# Antibody Fv variants against the acetyltransferase YitI

The binder covers a helical patch and an adjoining loop on YitI, a bacterial acetyltransferase of the GNAT family. This surface mixes exposed leucine and valine side chains with polar and charged ones. All structures and binding effects here are computed rather than measured.

Target sequence: MIKEITAQETLLVRNLVLRPGKLVETCSFDGDNLEQTKHFGYYEGKKIVGIVSVYKNKNSTFKSPNQYQVRGMAILEEFQEKGFGKLLMKHCKDYLISNQASLIWFNAREAAVPFYEKLGYTKNGLPFAIANVGIHFLMFKNL

Starting Fv: VH: QVQLVQSGAEVKKPGASVKVSCKAFGYTFTDYYIHWVRQAPGQGLEWVGWIDADNGKTNYAQKFQGRVTMTRDTSISTAYMELSRLRSDDTAVYYCARPGDKNIGFAIWGQGTMVTVSS VL: DIQMTQSPSSVSASVGDRVTIACRASESILGFVNWYQQRPGKAPQLLIYAADFLESGVPSRFSGSGSGTDFTLTINSLQPEDFATYYCQQNYKSPFTFGGGTKLEIK

Here is the predicted structure of the unmutated complex.
Amino acid sequence: MIKEITAQETLLVRNLVLRPGKLVETCSFDGDNLEQTKHFGYYEGKKIVGIVSVYKNKNSTFKSPNQYQVRGMAILEEFQEKGFGKLLMKHCKDYLISNQASLIWFNAREAAVPFYEKLGYTKNGLPFAIANVGIHFLMFKNL
Amino acid sequence: QVQLVQSGAEVKKPGASVKVSCKAFGYTFTDYYIHWVRQAPGQGLEWVGWIDADNGKTNYAQKFQGRVTMTRDTSISTAYMELSRLRSDDTAVYYCARPGDKNIGFAIWGQGTMVTVSS
Amino acid sequence: DIQMTQSPSSVSASVGDRVTIACRASESILGFVNWYQQRPGKAPQLLIYAADFLESGVPSRFSGSGSGTDFTLTINSLQPEDFATYYCQQNYKSPFTFGGGTKLEIK
């Protein structure tokens, strides 16, 4: 079951999956508490096992109005490969369409590109490195 | 083998300073914070602070602010905790610890360093 | 600072018993609770992290539960090696405070 959650409620899954062994304060993202920002959690019972966040952020590569960035897609290891990431991305897309967004974009880790391509997202341009994180691609979808 | 090895026991007089070392083995030292935790005889665990081994940034519990200094030397993979203006109630075992590779708990602990402050 | 109130402070139990130790945070810490076992004269050892994740190598008779402010450590079918002191710790906000400890003694 997918529900809107607070920025604080994303922190444990962000920490375990995206920032393993790091302080919890490194798990907050700029813009987490802005009015236009939304966070979603996938629940198994009372436990959040997957998360994703959407931010109203413009990328200068795209000319579309009402752009939103997806960040912080993460699924707890024991719940991976069960389709939960697909369901979270679909929920983000449906939410953003209902809010008249024209474009979704995000920076995908190289290993995750095939997953997003199967969901209909497209690479834009050449890969780039993010220091201490690795090779990424800008990906997007017109809505 | 991932481990933290601390310097030996110290006996100090009130007003002195002590510097405890914590040498890291078996992993990339700069990838992790080093936490310091102390335990007075017969008492519970008390968090002192952390140091980011990569950039040397520190964070101290308010109780120790102004008396504790944490440093590191990345060339020898060693963290240090120095406590100044020692009092008898600083007598404790001082531990260094680091988070686990995939968890937020302190999975790796040094063996502890007994610091005794007596006149 | 977030205070961690641990109860009971001590418990006497027999081999084979089920023991539950409670830890309450003074404010919500979501699930950022760790549990440690400490034998006399030894460094603490991590048992449970993030409220309910079992650390590698820890026997399955140990389990954790809770969220928000109320957390428990449960030991099913107590073994002789489990007689030790147990601490909870929050690492949600600095300073990363510990509970006062629970001494588990053989009856």

H: and L: mark the binder's heavy and light chains, and unprefixed residues belong to the target. Numbering is sequential along each chain. Each variant is made from, and compared with, the incumbent, the best design so far.

## 1. Variant at L:Phe53

With tyrosine in place of L:Phe53, predicted binding is enhanced. In CDR-L2, the phenylalanine rests against Leu16, Lys47 and Leu76. Tyrosine keeps Leu16 and trades the others for contact and a hydrogen bond with Glu78. Pairing the hydroxyl with a carboxylate probably accounts for the gain. This variant becomes the incumbent.

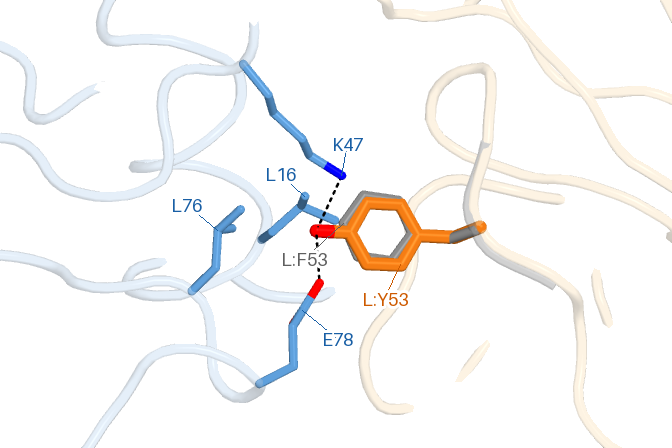
Tyrosine (orange) in place of L:Phe53 (gray), with target residues Leu16, Lys47, Leu76 and Glu78 in blue. Dashes in these pictures mark polar contacts in a single prediction; the text counts only contacts that most of the models share.

## 2. Variant at H:Tyr33, L:Leu30 and L:Tyr49

For the variant with tryptophan in place of both H:Tyr33 and L:Tyr49, and valine in place of L:Leu30, modelled binding improves. The tryptophans, in CDR-H1 and the light framework, keep the existing contacts with Leu23 and Leu16 respectively. In CDR-L1, the shorter valine meets Gln8 where leucine meets Leu11. Gln8 also gains hydrogen bonds with L:Tyr92 and the L:Ser28 backbone. These may help, but no single edit can be credited. All three carry forward.

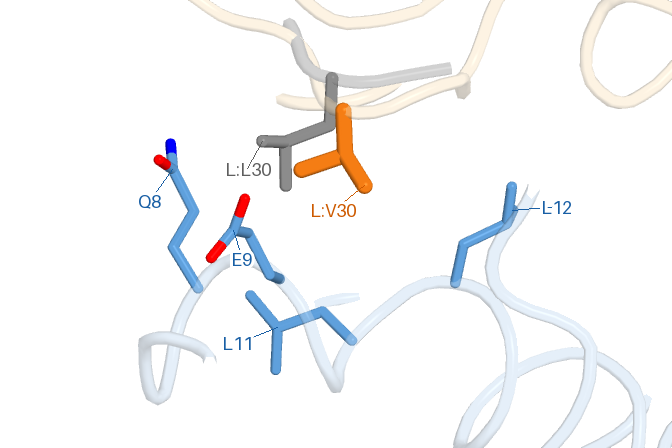
Valine in place of L:Leu30, with Gln8, Glu9, Leu11 and Leu12.

## 3. Variant at L:Ser28 and L:Asn91

With asparagine in place of L:Ser28 and leucine in place of L:Asn91, computed engagement of the target is about the same. The CDR-L1 asparagine keeps the backbone hydrogen bond to Gln8 and adds side-chain bonding and contact there, without evident benefit. In CDR-L3, either residue at L:91 only grazes Val24. The incumbent stays.

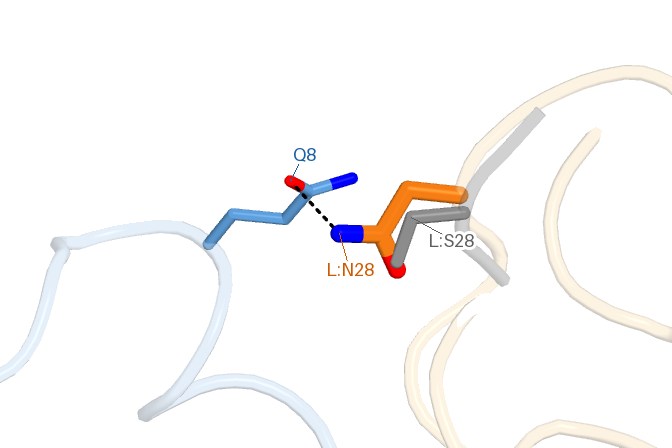
Asparagine in place of L:Ser28, beside Gln8.

## 4. Variant at L:Tyr53 and L:Tyr92

With phenylalanine in place of both L:Tyr53 and L:Tyr92, predicted binding is greatly reduced. The rings keep their contacts, but L:53 loses its hydrogen bond to Glu78, and L:92, in CDR-L3, loses its bond to Gln8. L:Ser28 now bonds to Gln8 through its side chain instead of its backbone. At least one hydroxyl seems important, and the incumbent retains both.

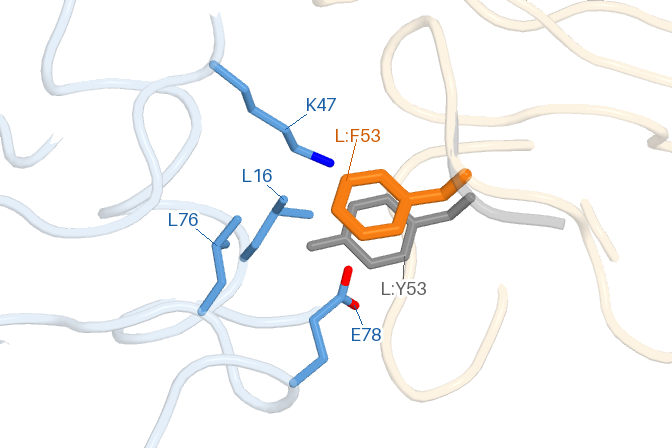
Phenylalanine in place of L:Tyr53, with Leu16, Lys47, Leu76 and Glu78.

## 5. Variant at H:Ile104 and L:Tyr92

For the variant with alanine in place of H:Ile104 and leucine in place of L:Tyr92, binding is expected to deteriorate. Position H:104, in CDR-H3, makes only marginal contact either way. Leucine still touches Gln8 but cannot form tyrosine's hydrogen bond, and it misses Leu11 and Val24. The L:Ser28 backbone bond also disappears. The light-chain edit looks the likelier cause, and neither is kept.

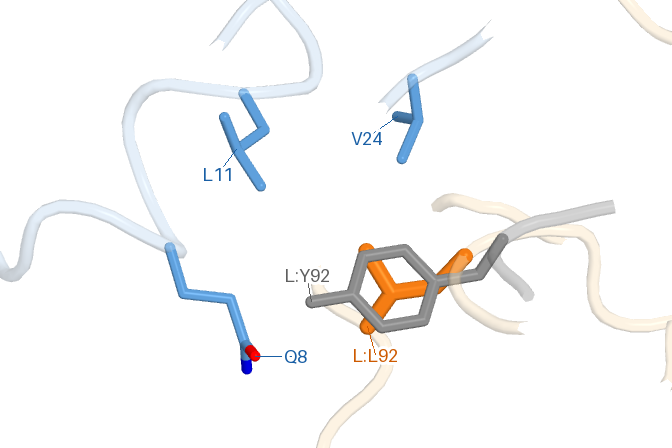
Leucine in place of L:Tyr92, with Gln8, Leu11 and Val24.

## 6. Variant at L:Tyr92

With arginine in place of L:Tyr92, modelled engagement wanes. Arginine still hydrogen-bonds to Gln8, but lacks the ring's close fit against Gln8, Leu11 and Val24. A polar tip alone is apparently insufficient here, so the incumbent keeps its tyrosine.

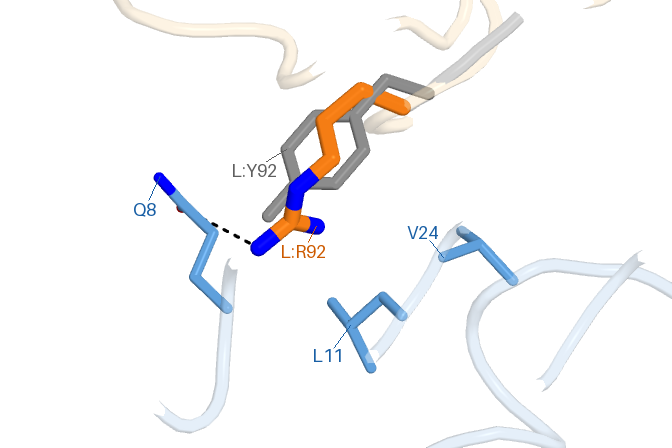
Arginine in place of L:Tyr92, with Gln8, Leu11 and Val24.

## 7. Variant at H:Trp33 and L:Phe32

With methionine in place of H:Trp33 and leucine in place of L:Phe32, predicted binding is sharply reduced. The CDR-L1 phenylalanine nestles among Leu11, Leu12, Asn15 and Val24, whereas leucine reaches only Leu12. The binder shifts, and its heavy chain gains contacts, including a backbone hydrogen bond between H:Met33 and Gly21 and a salt bridge between H:Asp52 and Lys22. These apparently fail to offset the light chain's losses, which extend to Gln8 and Leu16. Both edits are dropped.

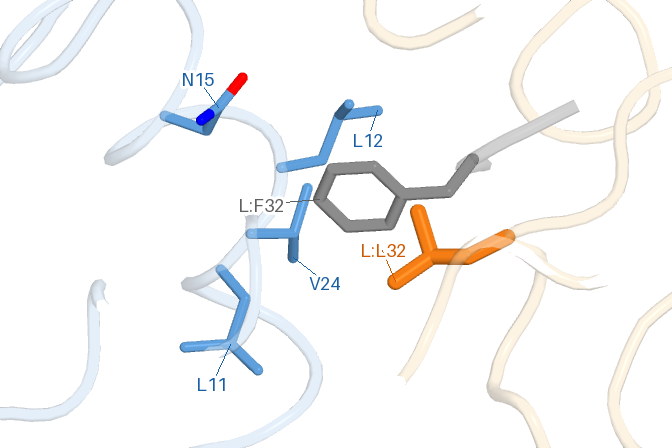
Leucine in place of L:Phe32, with Leu11, Leu12, Asn15 and Val24.

## 8. Variant at L:Phe32

For the variant with tryptophan in place of L:Phe32, computed binding deteriorates severely. The binder cannot be placed reliably on the target, so no new contacts explain the result. The larger indole may not fit the space that phenylalanine fills. The incumbent stands.

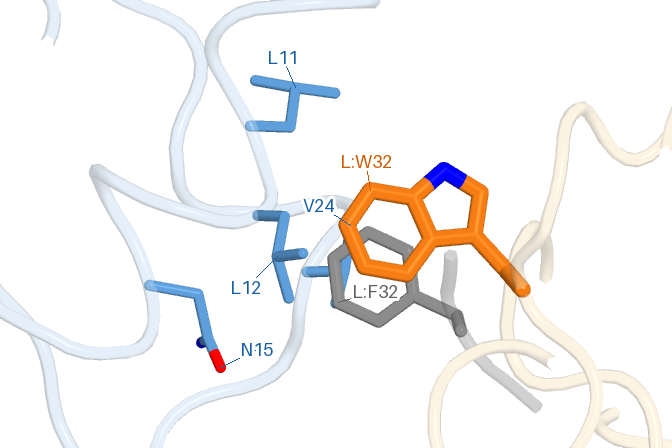
Tryptophan in place of L:Phe32, with Leu11, Leu12, Asn15 and Val24.

## 9. Variant at H:Trp33 and L:Phe32

With leucine in place of H:Trp33 and lysine in place of L:Phe32, predicted engagement falls steeply. Again, no trustworthy arrangement of the complex emerges. Burying lysine's charge among mostly nonpolar side chains is plausibly costly, though the loss of the ring beside Leu23 may contribute. Neither edit carries forward.

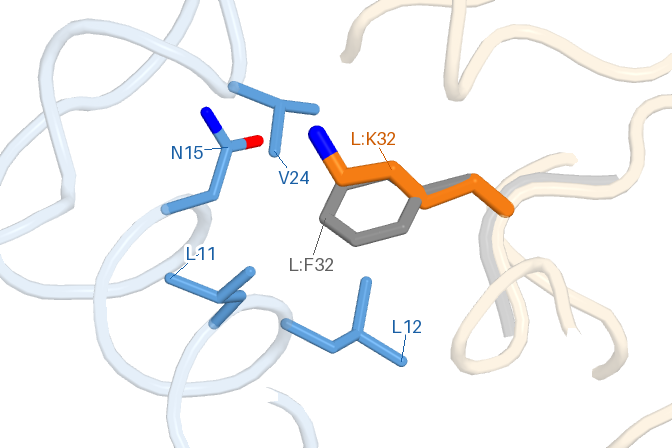
Lysine in place of L:Phe32, overlaid on the incumbent's pose, with Leu11, Leu12, Asn15 and Val24.

## 10. Variant at H:Trp33 and H:Pro99

With tyrosine in place of H:Trp33 and asparagine in place of H:Pro99, modelled binding is enhanced. Tyrosine, the starting residue, lies against Lys22 as well as Leu23. In CDR-H3, proline has no lasting target contact, while asparagine hydrogen-bonds to the Gly21 backbone, a natural partner for a short amide. Either edit could supply the gain, and both enter the incumbent.

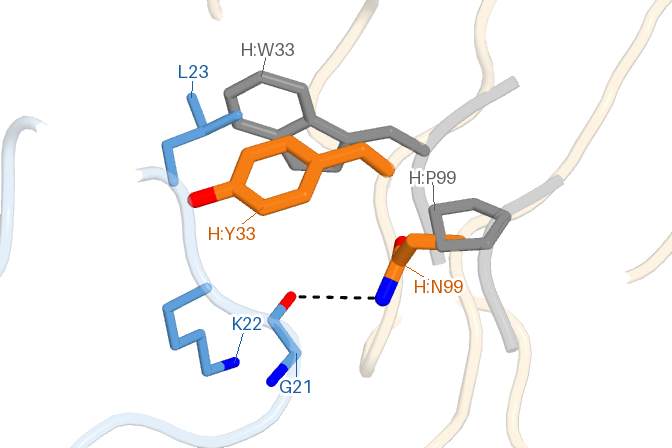
Tyrosine in place of H:Trp33 and asparagine in place of H:Pro99, with Gly21, Lys22 and Leu23.

## 11. Variant at H:Asn99, L:Tyr53 and L:Ser94

For the variant with proline in place of H:Asn99, phenylalanine in place of L:Tyr53 and arginine in place of L:Ser94, binding is expected to deteriorate greatly. The hydrogen bonds to Gly21 and Glu78 vanish, and H:Tyr33 leaves Lys22. In CDR-L3, where serine makes no consistent contact, arginine forms a salt bridge with Glu25, which seemingly cannot repay those losses. The incumbent is unchanged.

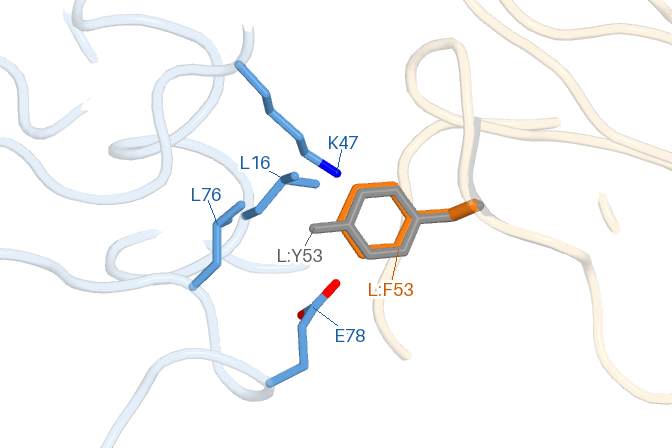
Phenylalanine in place of L:Tyr53, with Leu16, Lys47, Leu76 and Glu78.

## 12. Variant at L:Phe32

With glycine in place of L:Phe32, computed engagement wanes drastically. Without a side chain, the position lets go of Leu11, Leu12, Asn15 and Val24. L:Ser28 also loses its backbone bond to Gln8, and L:Ala50 leaves Leu16. New contacts of H:Ile104 with Val24 and L:Tyr53 with Lys47 appear to be poor substitutes for the buried ring. Phenylalanine stays.

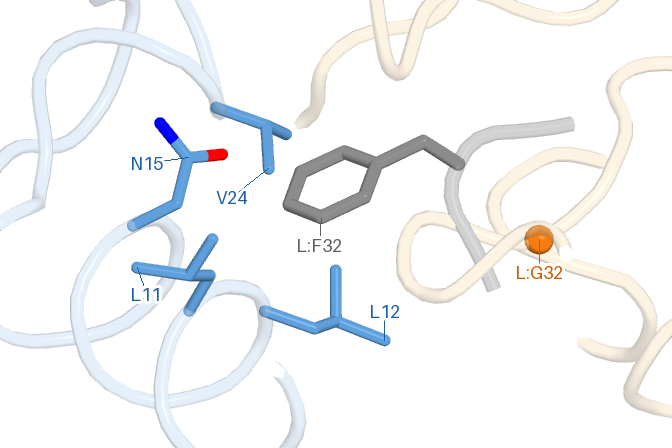
Glycine in place of L:Phe32, with Leu11, Leu12, Asn15 and Val24.

## 13. Variant at H:Tyr33 and L:Phe32

With lysine in place of H:Tyr33 and valine in place of L:Phe32, predicted binding is reduced. Lysine keeps Leu23 but loses the like-charged Lys22. Valine holds Leu12 and Val24 while missing Leu11 and Asn15, suggesting that it only partly replaces the ring. Contacts appear elsewhere with Glu9, Leu12 and Glu25, but Gln8 loses its hydrogen bonds with L:Ser28 and L:Tyr92. Neither edit is retained.

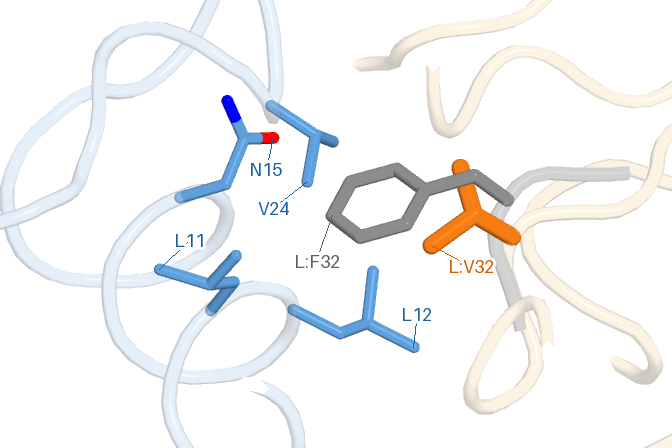
Valine in place of L:Phe32, with Leu11, Leu12, Asn15 and Val24.

## 14. Variant at L:Val30 and L:Gly31

For the variant with threonine in place of L:Val30 and aspartate in place of L:Gly31, modelled binding deteriorates sharply. Threonine still meets Gln8, while aspartate finds no stable partner where glycine skims Leu12. The binder shifts, gaining heavy-chain contacts with Leu12, Gly21 and Lys22 but losing the H:Asn99 and L:Ser28 hydrogen bonds and the contact of L:Phe32 with Asn15. Added charge or bulk near Leu12 may be responsible, though the edits are not separated. The incumbent holds.

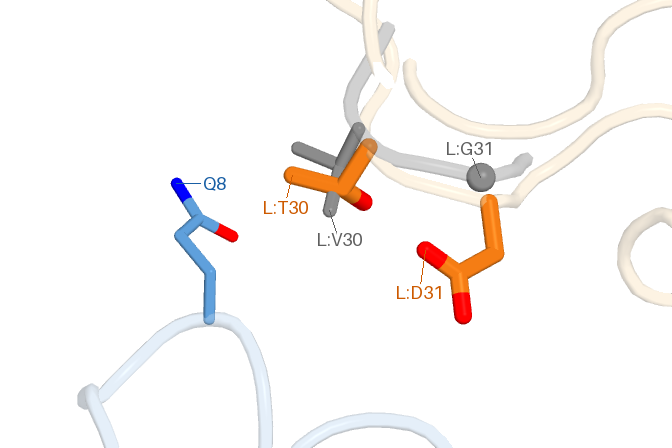
Threonine in place of L:Val30 and aspartate in place of L:Gly31, with Gln8 and the incumbent overlaid on the new pose.

## 15. Variant at H:Tyr33

With serine in place of H:Tyr33, predicted engagement wanes. Tyrosine covers Lys22 and Leu23, whereas serine hardly reaches Leu23 and is probably too short for this loop. The edit is not kept.

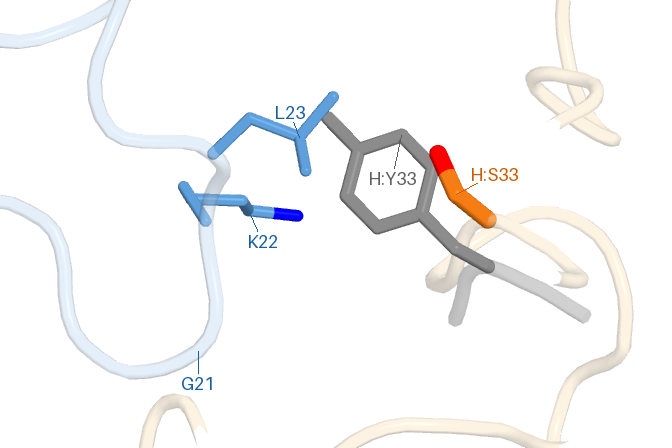
Serine in place of H:Tyr33, with Gly21, Lys22 and Leu23.

## The final design

Variant 10 ranks best, with far better predicted binding than the start. It carries asparagine in place of H:Pro99, valine in place of L:Leu30, tryptophan in place of L:Tyr49 and tyrosine in place of L:Phe53.

Final Fv: VH: QVQLVQSGAEVKKPGASVKVSCKAFGYTFTDYYIHWVRQAPGQGLEWVGWIDADNGKTNYAQKFQGRVTMTRDTSISTAYMELSRLRSDDTAVYYCARNGDKNIGFAIWGQGTMVTVSS VL: DIQMTQSPSSVSASVGDRVTIACRASESIVGFVNWYQQRPGKAPQLLIWAADYLESGVPSRFSGSGSGTDFTLTINSLQPEDFATYYCQQNYKSPFTFGGGTKLEIK

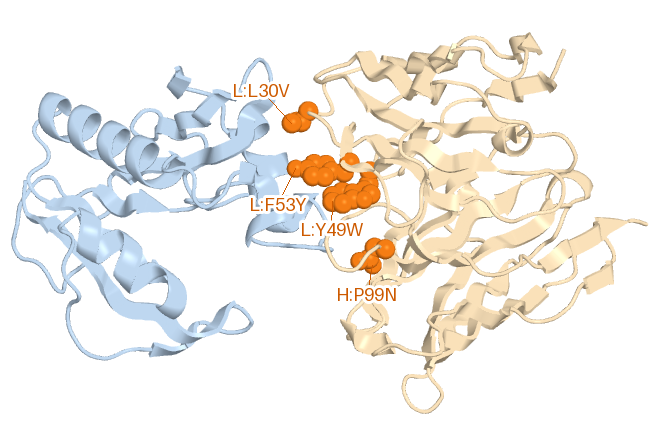
The final complex, with the target pale blue, the binder pale orange and side chains that differ from the start as orange spheres.

## What this target wants

The predictions favor phenylalanine at L:32, seated among Leu11, Leu12, Asn15 and Val24. They favor tyrosines at L:53 and L:92, whose rings cover nonpolar surface while their hydroxyls reach Glu78 and Gln8. At the target loop, they favor an aromatic H:33 over Leu23 together with asparagine at H:99, bonded to Gly21.

H:Trp50 and L:Phe96 against Leu23, L:Trp49 and L:Ala50 against Leu16, L:Ser28 and L:Val30 at Gln8, and the salt bridge from L:Asp52 to Lys47 complete the interface, although none is tested alone.

The predictions argue against smaller, larger or charged residues at L:32, removing the tyrosine hydroxyls, a very short side chain at H:33, and making L:30 and L:31 more polar together.